# Substitutions in a minibinder against TusB

The target was protein TusB from Marinomonas.

Target sequence: MKLYQINQSQYPSSVEEDWLGSLTAGDAVLLLEAGVMRALSQPTTLAALQDQQIKVCFRQTDLDAYGIQANIGVAISDLKWVELTQQYSKIVSW

Starting minibinder: HNPPSPAERRRIAEEADMTRELLINLAKMAVENGEMSRKDMRRFERALRAAKNARELLGVLEKMEVELADAQAQIRQQLRILKGTLKVLIIRAQ

Co-folded model of the target and the binder:
């Protein structure tokens, strides 16, 4: 089980293709920093991940800083972020 | 200055309890990574379970930070996040 930490609103196209293509059921995505803007820019992509049984999470602190309400996924505290990091066997960042 | 309500005191205690368990797990992960001895892990677990509040937990965390100064980035990141959480809990409890 992998936890992907996505911290940009968009990566270069080869990196975007790689991270989206490597997710499988039971994996999780945490959107943080500028990555929380994907709630507005890529709502259909995030919904498709949830349909594939991939957990979609947002760092609450970053949502607040950007003034965003995510209508999909779950906003989590920093304490929950550490808990997730300990539950997943591999943490992936770019 | 408004002291915390009974409900807020309960939430503070719950977050401190969760932080304690995450720190214990982090010490176990450090042993698995070869970054801490089993003897040291047991000593920290005992100290963490004896800690009565966020202030005492922070004291133990700071000693763990010294022991784990050369640990993997993920270990150090978790300590940094949990340290910030404990500092906030200390303020909220005042």
């Amino acid at each position: 089980m992998k936890l992907y930490q996505i911290n940009q609103s968009q990566y270069p196209s080869s990196v975007e293709e790689d991270w989206l293509g490597s997710l499988t059921a039971g994996d999780a995505v945490l959107l943080l920093e500028a990555g929380v803007m994907r709630a507005l820019s890529q709502p259909t992509t995030l919904a498709a991940l949830q349909d594939q049984q991939i957990k979609v999470c947002f760092r609450q602190t970053d949502l607040d800083a950007y003034g965003i309400q995510a209508n999909i996924g779950v906003a989590i505290s920093d304490l929950k972020w550490v808990e997730l990091t300990q539950q997943y066997s591999k943490i992936v960042s770019w | 200055h408004n002291p915390p309500s009974p409900a807020e005191r309960r939430r503070i205690a719950e977050e401190a309890d969760m932080t304690r368990e995450l720190l214990i797990n982090l010490a176990k992960m450090a042993v698995e990574n070869g970054e801490m001895s089993r003897k040291d892990m047991r000593r920290f677990e005992r100290a963490l379970r004896a800690a009565k509040n966020a202030r005492e937990l922070l004291g133990v965390l700071e000693k763990m930070e010294v022991e784990l100064a050369d640990a993997q980035a993920q270990i150090r990141q978790q300590l940094r996040i949990l340290k910030g959480t404990l500092k906030v809990l200390i303020i909220r409890a005042q």

All structures and outcomes described here were predicted by computation, and none was checked in an experiment.

1. The binder substitution p.Thr85Val, in helix 4, ranked better than the starting design. Threonine had only grazed target Leu79, whereas valine packed against it, and binder Gln77 gained a hydrogen bond to target Gln5. Exchanging a hydroxyl for a methyl group probably improved the fit against leucine. This variant became the incumbent, the design on which subsequent substitutions were made.

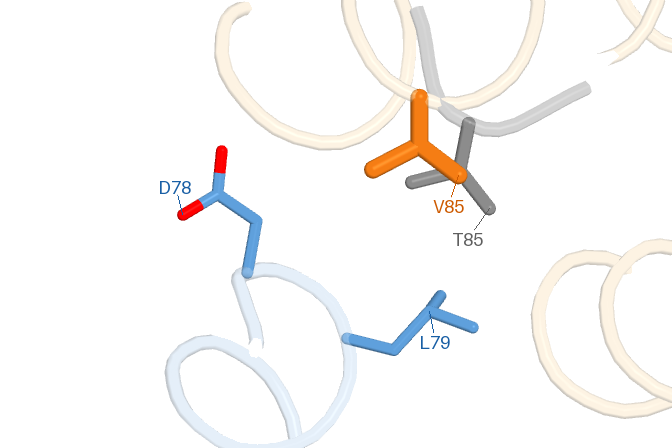
The p.Thr85Val site, with the old side chain in gray, the new one in orange, and target Asp78 and Leu79 in blue. Throughout, dashed lines are the polar contacts of just the one model drawn; a bond that most other predictions lack is treated as absent in the text.

2. Together, p.Met18Gln and p.Thr19Ala in helix 1 came out ahead in the prediction and were kept. Local contacts did not explain why: residue 18 still lay against target Leu79, and residue 19 still hardly reached it. Elsewhere, binder Gln74 gained packing with target Ile91, and binder Gln78 a hydrogen bond to target Thr85.

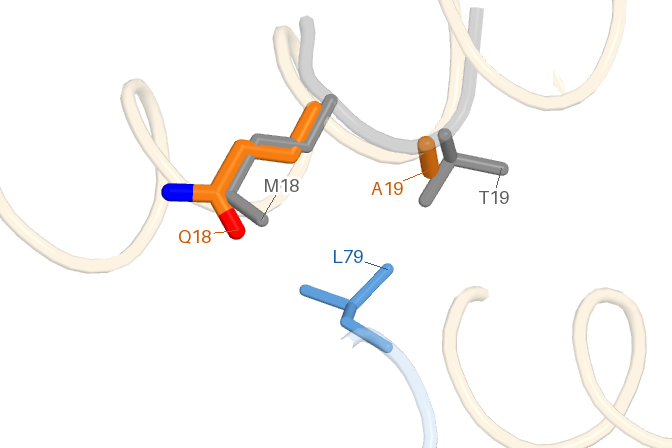
Substitutions p.Met18Gln and p.Thr19Ala beside target Leu79.

3. The variant carrying p.Leu26Thr and p.Gln74Thr was predicted to bind more tightly and became the incumbent. In helix 1, Thr26 hydrogen-bonded to target Gln86, which leucine had merely brushed. In helix 4, residue 74 gave up packing with target Ile91 and a hydrogen bond to the target's Thr85 backbone. Binder Gln78 shifted its packing from target Thr85 to Gln86. The gains around Gln86 may have outweighed the losses.

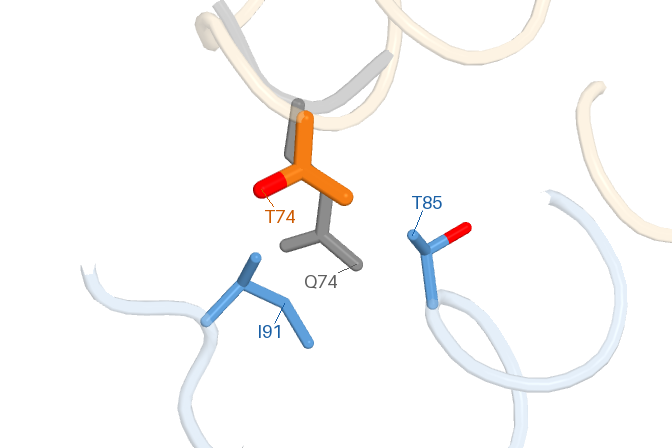
Substitution p.Gln74Thr with target Thr85 and Ile91.

4. Combining p.Asn25Ser with p.Ile81Glu ranked worse, so the incumbent stood. The shorter serine lost the hydrogen bond and packing with target Gln86. Binder Ile81 had rested against target Asp78, Trp81 and Val82, while glutamate packed only against Trp81 and brought its negative charge near Asp78. Either change could have been costly.

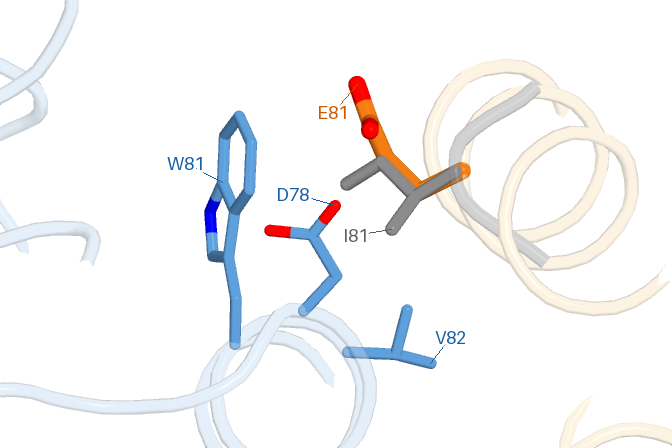
Substitution p.Ile81Glu among target Asp78, Trp81 and Val82.

5. With p.Leu22Tyr and p.Thr74Arg, the ranking was essentially unchanged, and neither was kept. Tyrosine preserved leucine's contacts and added a hydrogen bond to target Glu83. Arginine lay against target Ile91 and hydrogen-bonded to the target backbone at Thr85, Tyr88 and Ser89, while binder Asn25 lost its packing with target Gln86. The new bonds perhaps only repaid the cost of removing water from polar groups.

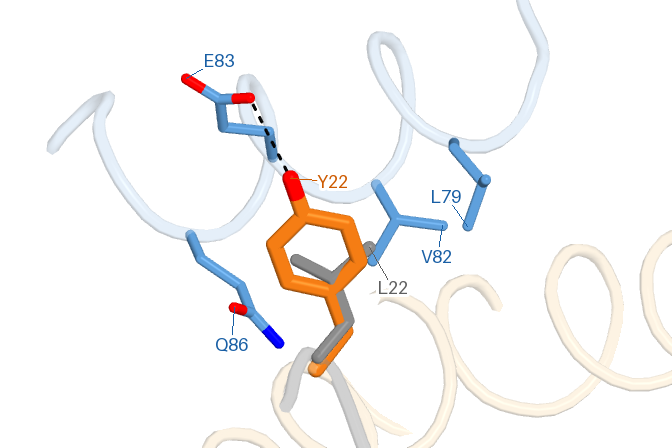
Substitution p.Leu22Tyr with target Leu79, Val82, Glu83 and Gln86.

6. The helix 4 pair p.Ile81Asn and p.Val85Ile came out far behind in the prediction. Asparagine held on to target Trp81 but lost Asp78 and Val82, whereas Ile85 touched target Asp78 and Leu79 just as valine had. This pointed to lost nonpolar packing at binder position 81 as the likelier cause.

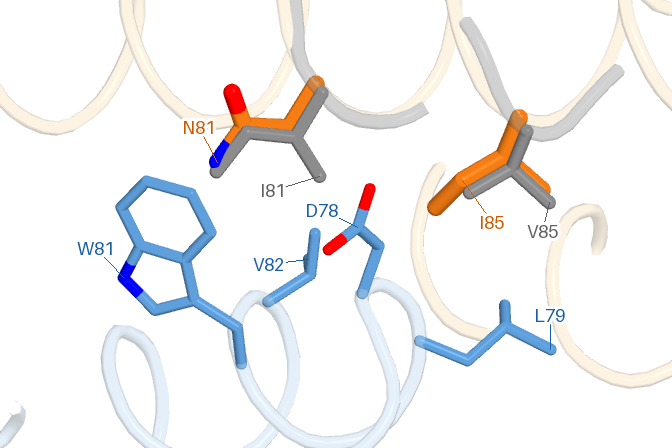
Substitutions p.Ile81Asn and p.Val85Ile with target Asp78, Leu79, Trp81 and Val82.

7. On its own, p.Ala19Gly ranked about level with the incumbent and was not adopted. Both residues made only glancing contact with target Leu79, so alanine's methyl group apparently contributed little.

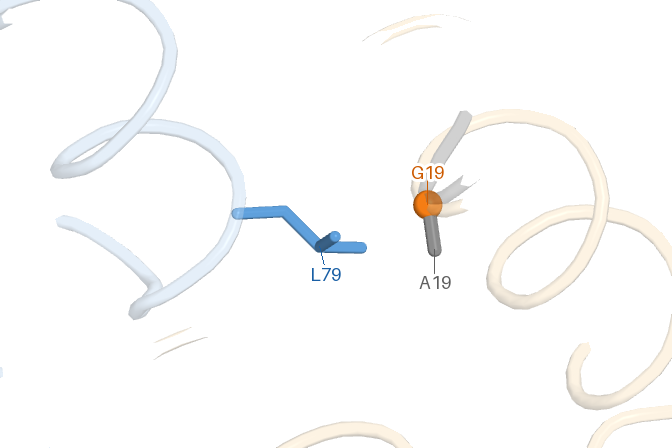
The p.Ala19Gly site near target Leu79.

8. Predicted binding was about the same after p.Met29Asn, in helix 1. Methionine had leaned on target Gln86 and asparagine scarcely reached it, suggesting that this contact was dispensable. The incumbent retained methionine.

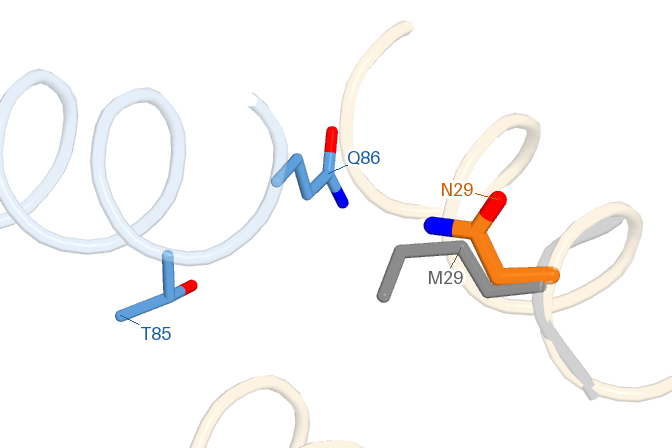
The p.Met29Asn site with target Thr85 and Gln86.

9. The variant with p.Gln78Val and p.Ile81Tyr was predicted to bind far more weakly. Valine packed against target Trp81 and Val82 but could not replace glutamine's hydrogen bonds to target Thr85 and Gln86. The bulky tyrosine exchanged target Trp81 for Leu79. Although new contacts appeared elsewhere, binder Glu15 and Leu22 both lost target Leu79, and Leu22 also lost target Glu83, suggesting that the binder had shifted.

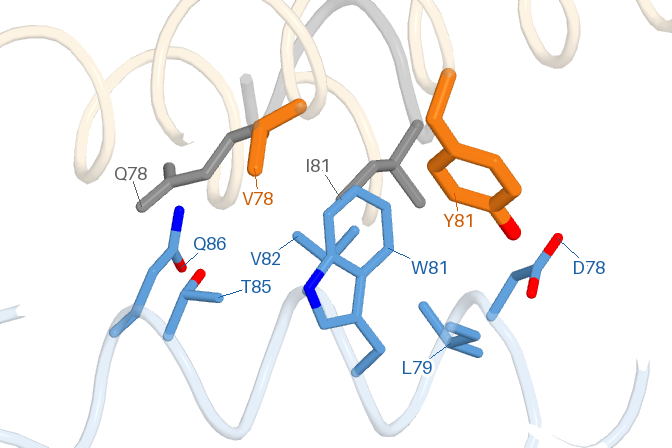
Substitutions p.Gln78Val and p.Ile81Tyr with target Asp78, Leu79, Trp81, Val82, Thr85 and Gln86.

10. Introducing p.Thr74Ile and p.Gln78Asn produced a near tie, leaving the incumbent in place. Isoleucine added packing against target Thr85 and Ile91. Binder residues 25 and 78 stopped packing against target Gln86, but Asn78 kept the hydrogen bonds to target Thr85 and Gln86. An amide there seemed to matter more than side-chain length.

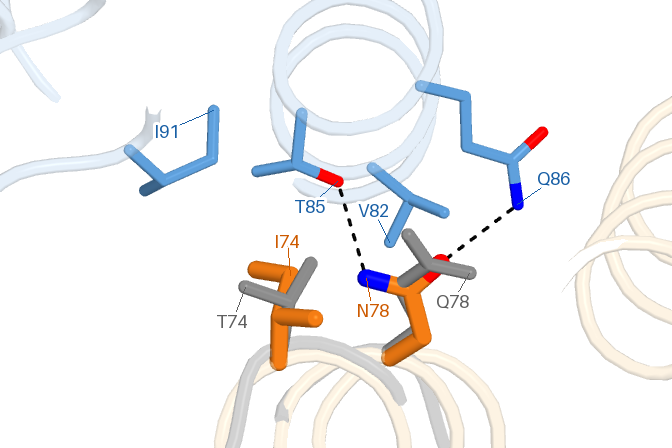
Substitutions p.Thr74Ile and p.Gln78Asn with target Val82, Thr85, Gln86 and Ile91.

11. The pair p.Gln78Phe and p.Leu82Phe ranked far worse. Both original residues had sat against target Val82, with Gln78 also bonding to target Thr85 and Gln86. The variant could not be placed reliably on the target, so its contacts were unknown. Crowding by two rings and the loss of the amide were plausible causes.

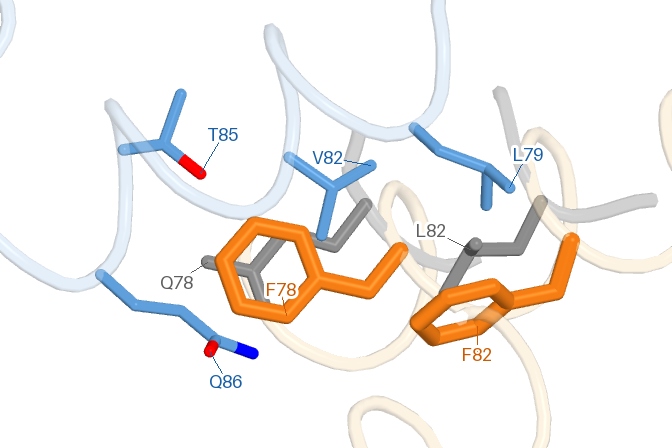
Substitutions p.Gln78Phe and p.Leu82Phe with target Leu79, Val82, Thr85 and Gln86.

12. A variant combining p.Met29Leu and p.Val85His came out roughly even in the prediction and was set aside. Leucine maintained the packing against target Gln86, and histidine kept target Leu79 while losing Asp78. Binder position 85 thus seemed to depend more on reaching Leu79 than on being strictly nonpolar.

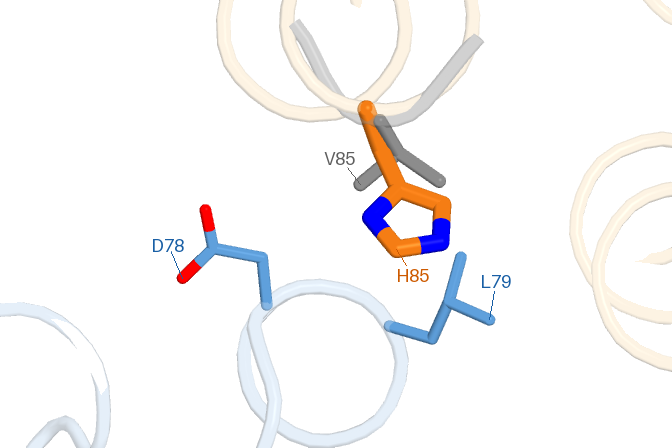
Substitution p.Val85His beside target Asp78 and Leu79.

13. Much weaker binding was predicted for p.Leu22Ser with p.Gln78His. Serine kept the backbone hydrogen bond with target Gln86 but lost leucine's packing across target Leu79, Val82 and Glu83. Histidine bonded to target Thr85 but not Gln86, and binder Asn25 also lost its hold on Gln86. Both packing and polar contacts suffered, so neither substitution could be singled out.

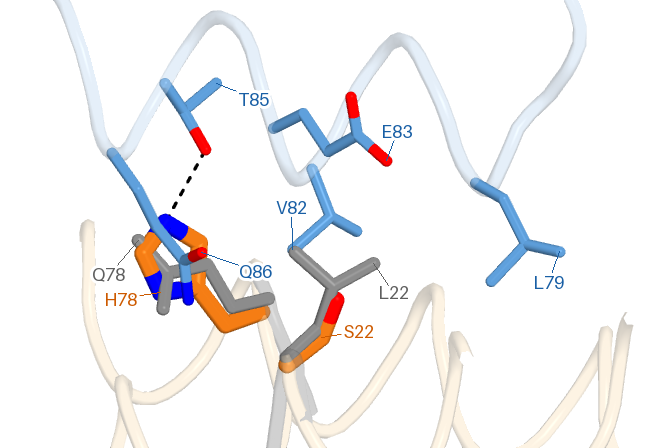
Substitutions p.Leu22Ser and p.Gln78His with target Leu79, Val82, Glu83, Thr85 and Gln86.

14. In helix 1, p.Leu22Ile plus p.Thr26His fell far behind in the prediction. Isoleucine packed against the same target residues as leucine, but the backbone hydrogen bond with target Gln86 disappeared, as did the bond from binder position 26. Because the packing survived, the result suggested that hydrogen bonding around Gln86 mattered in itself.

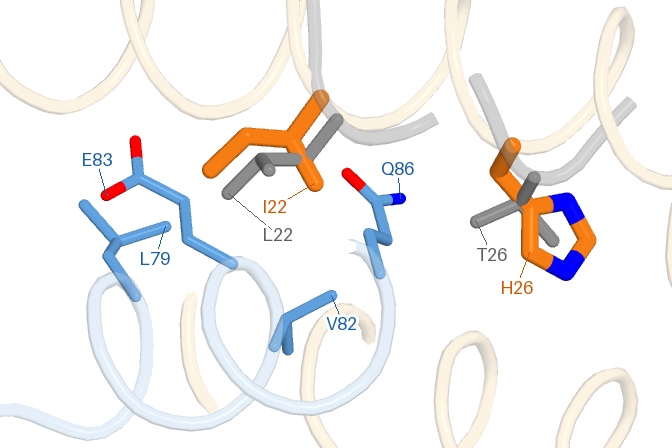
Substitutions p.Leu22Ile and p.Thr26His with target Leu79, Val82, Glu83 and Gln86.

15. Pairing p.Glu15Phe with p.Ala19Leu ranked much worse. Both new side chains lay against target Leu79, which alanine had only skimmed. Binder Gln77 gained packing with target Trp81, and binder Val85 lost it with target Asp78. These modest changes did not account for so large a drop.

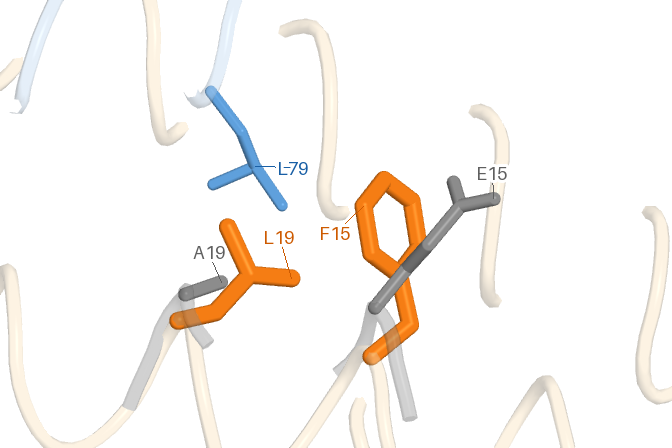
Substitutions p.Glu15Phe and p.Ala19Leu around target Leu79.

16. The single substitution p.Leu22Glu was predicted to bind more weakly. Glutamate added a hydrogen bond to target Gln86, but lost packing with target Leu79 and Glu83 and placed a like charge near the latter. Binder Thr26 lost its bond to Gln86, and binder Asn25 its packing there. Repulsion and reduced nonpolar contact probably both contributed.

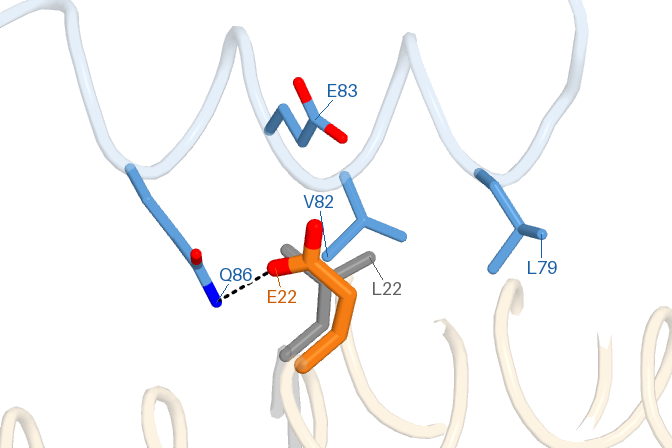
Substitution p.Leu22Glu with target Leu79, Val82, Glu83 and Gln86.

17. With p.Leu22Asn and p.Gln78Leu, the design came out far behind in the prediction. Asparagine retained only target Val82, while leucine packed against target Val82, Thr85 and Gln86 without hydrogen bonding. Binder positions 22, 25, 26 and 78 all lost their bonds to Gln86, which packing apparently could not replace.

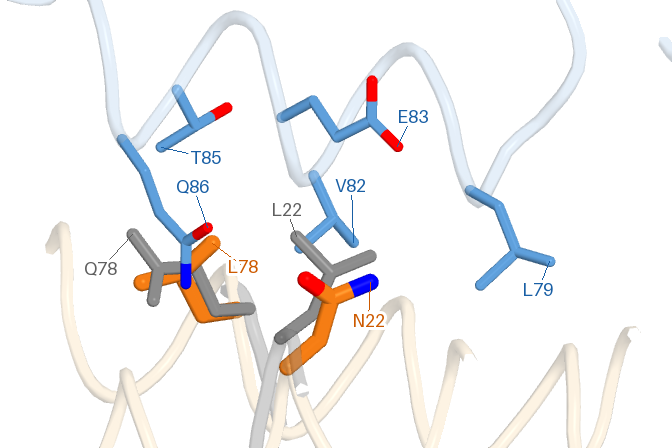
Substitutions p.Leu22Asn and p.Gln78Leu with target Leu79, Val82, Glu83, Thr85 and Gln86.

18. The substitutions p.Gln72Asp, in a loop, and p.Val88Glu, in helix 4, ranked about the same as the incumbent and were not retained. Neither position touched the target consistently before or after, which probably explained why the added charges were tolerated.

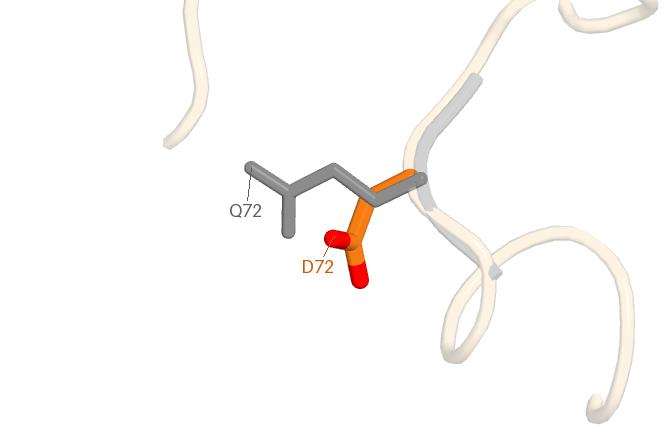
The p.Gln72Asp site, with no target residue near enough to draw.

The best design overall was variant 3, carrying p.Met18Gln, p.Thr19Ala, p.Leu26Thr, p.Gln74Thr and p.Thr85Val. It ranked far better than the start, and its interface was predicted with confidence.

Final sequence: HNPPSPAERRRIAEEADQARELLINTAKMAVENGEMSRKDMRRFERALRAAKNARELLGVLEKMEVELADAQATIRQQLRILKGVLKVLIIRAQ

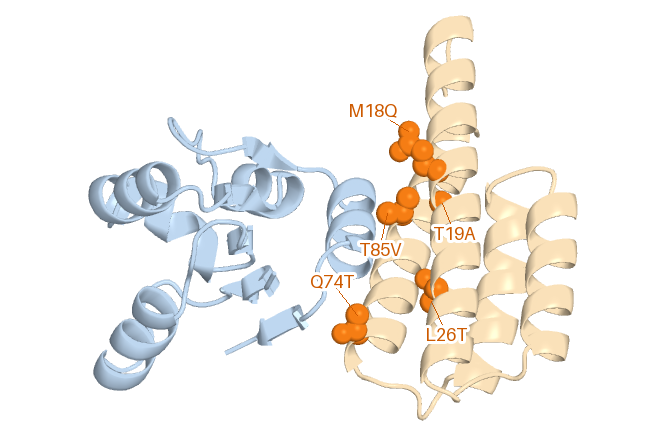
The whole final complex, with the target in pale blue, the binder in pale orange, and side chains that differ from the start as orange spheres.

The predictions favored a binder that combined nonpolar packing over target Leu79, Trp81 and Val82 with hydrogen bonds to target Thr85 and Gln86. Binder Leu22, Ile81, Leu82 and Val85 supplied most of that packing, with valine the only gain isolated by a single substitution. Tyrosine at 22 and histidine at 85 were tolerated in paired variants. The favored polar partners were neutral: binder Asn25, Thr26 and an amide, glutamine or asparagine, at 78. Binder positions 29, 72, 74 and 88 appeared more permissive.

The predictions disfavored an acidic residue at binder position 22, near target Glu83. On the less direct evidence of paired substitutions, they also argued against small polar residues at 22, replacing Ile81 with charged, polar or aromatic side chains, removing the amide at 78, placing large hydrophobic groups at both 15 and 19, and disturbing the hydrogen bonds around target Gln86.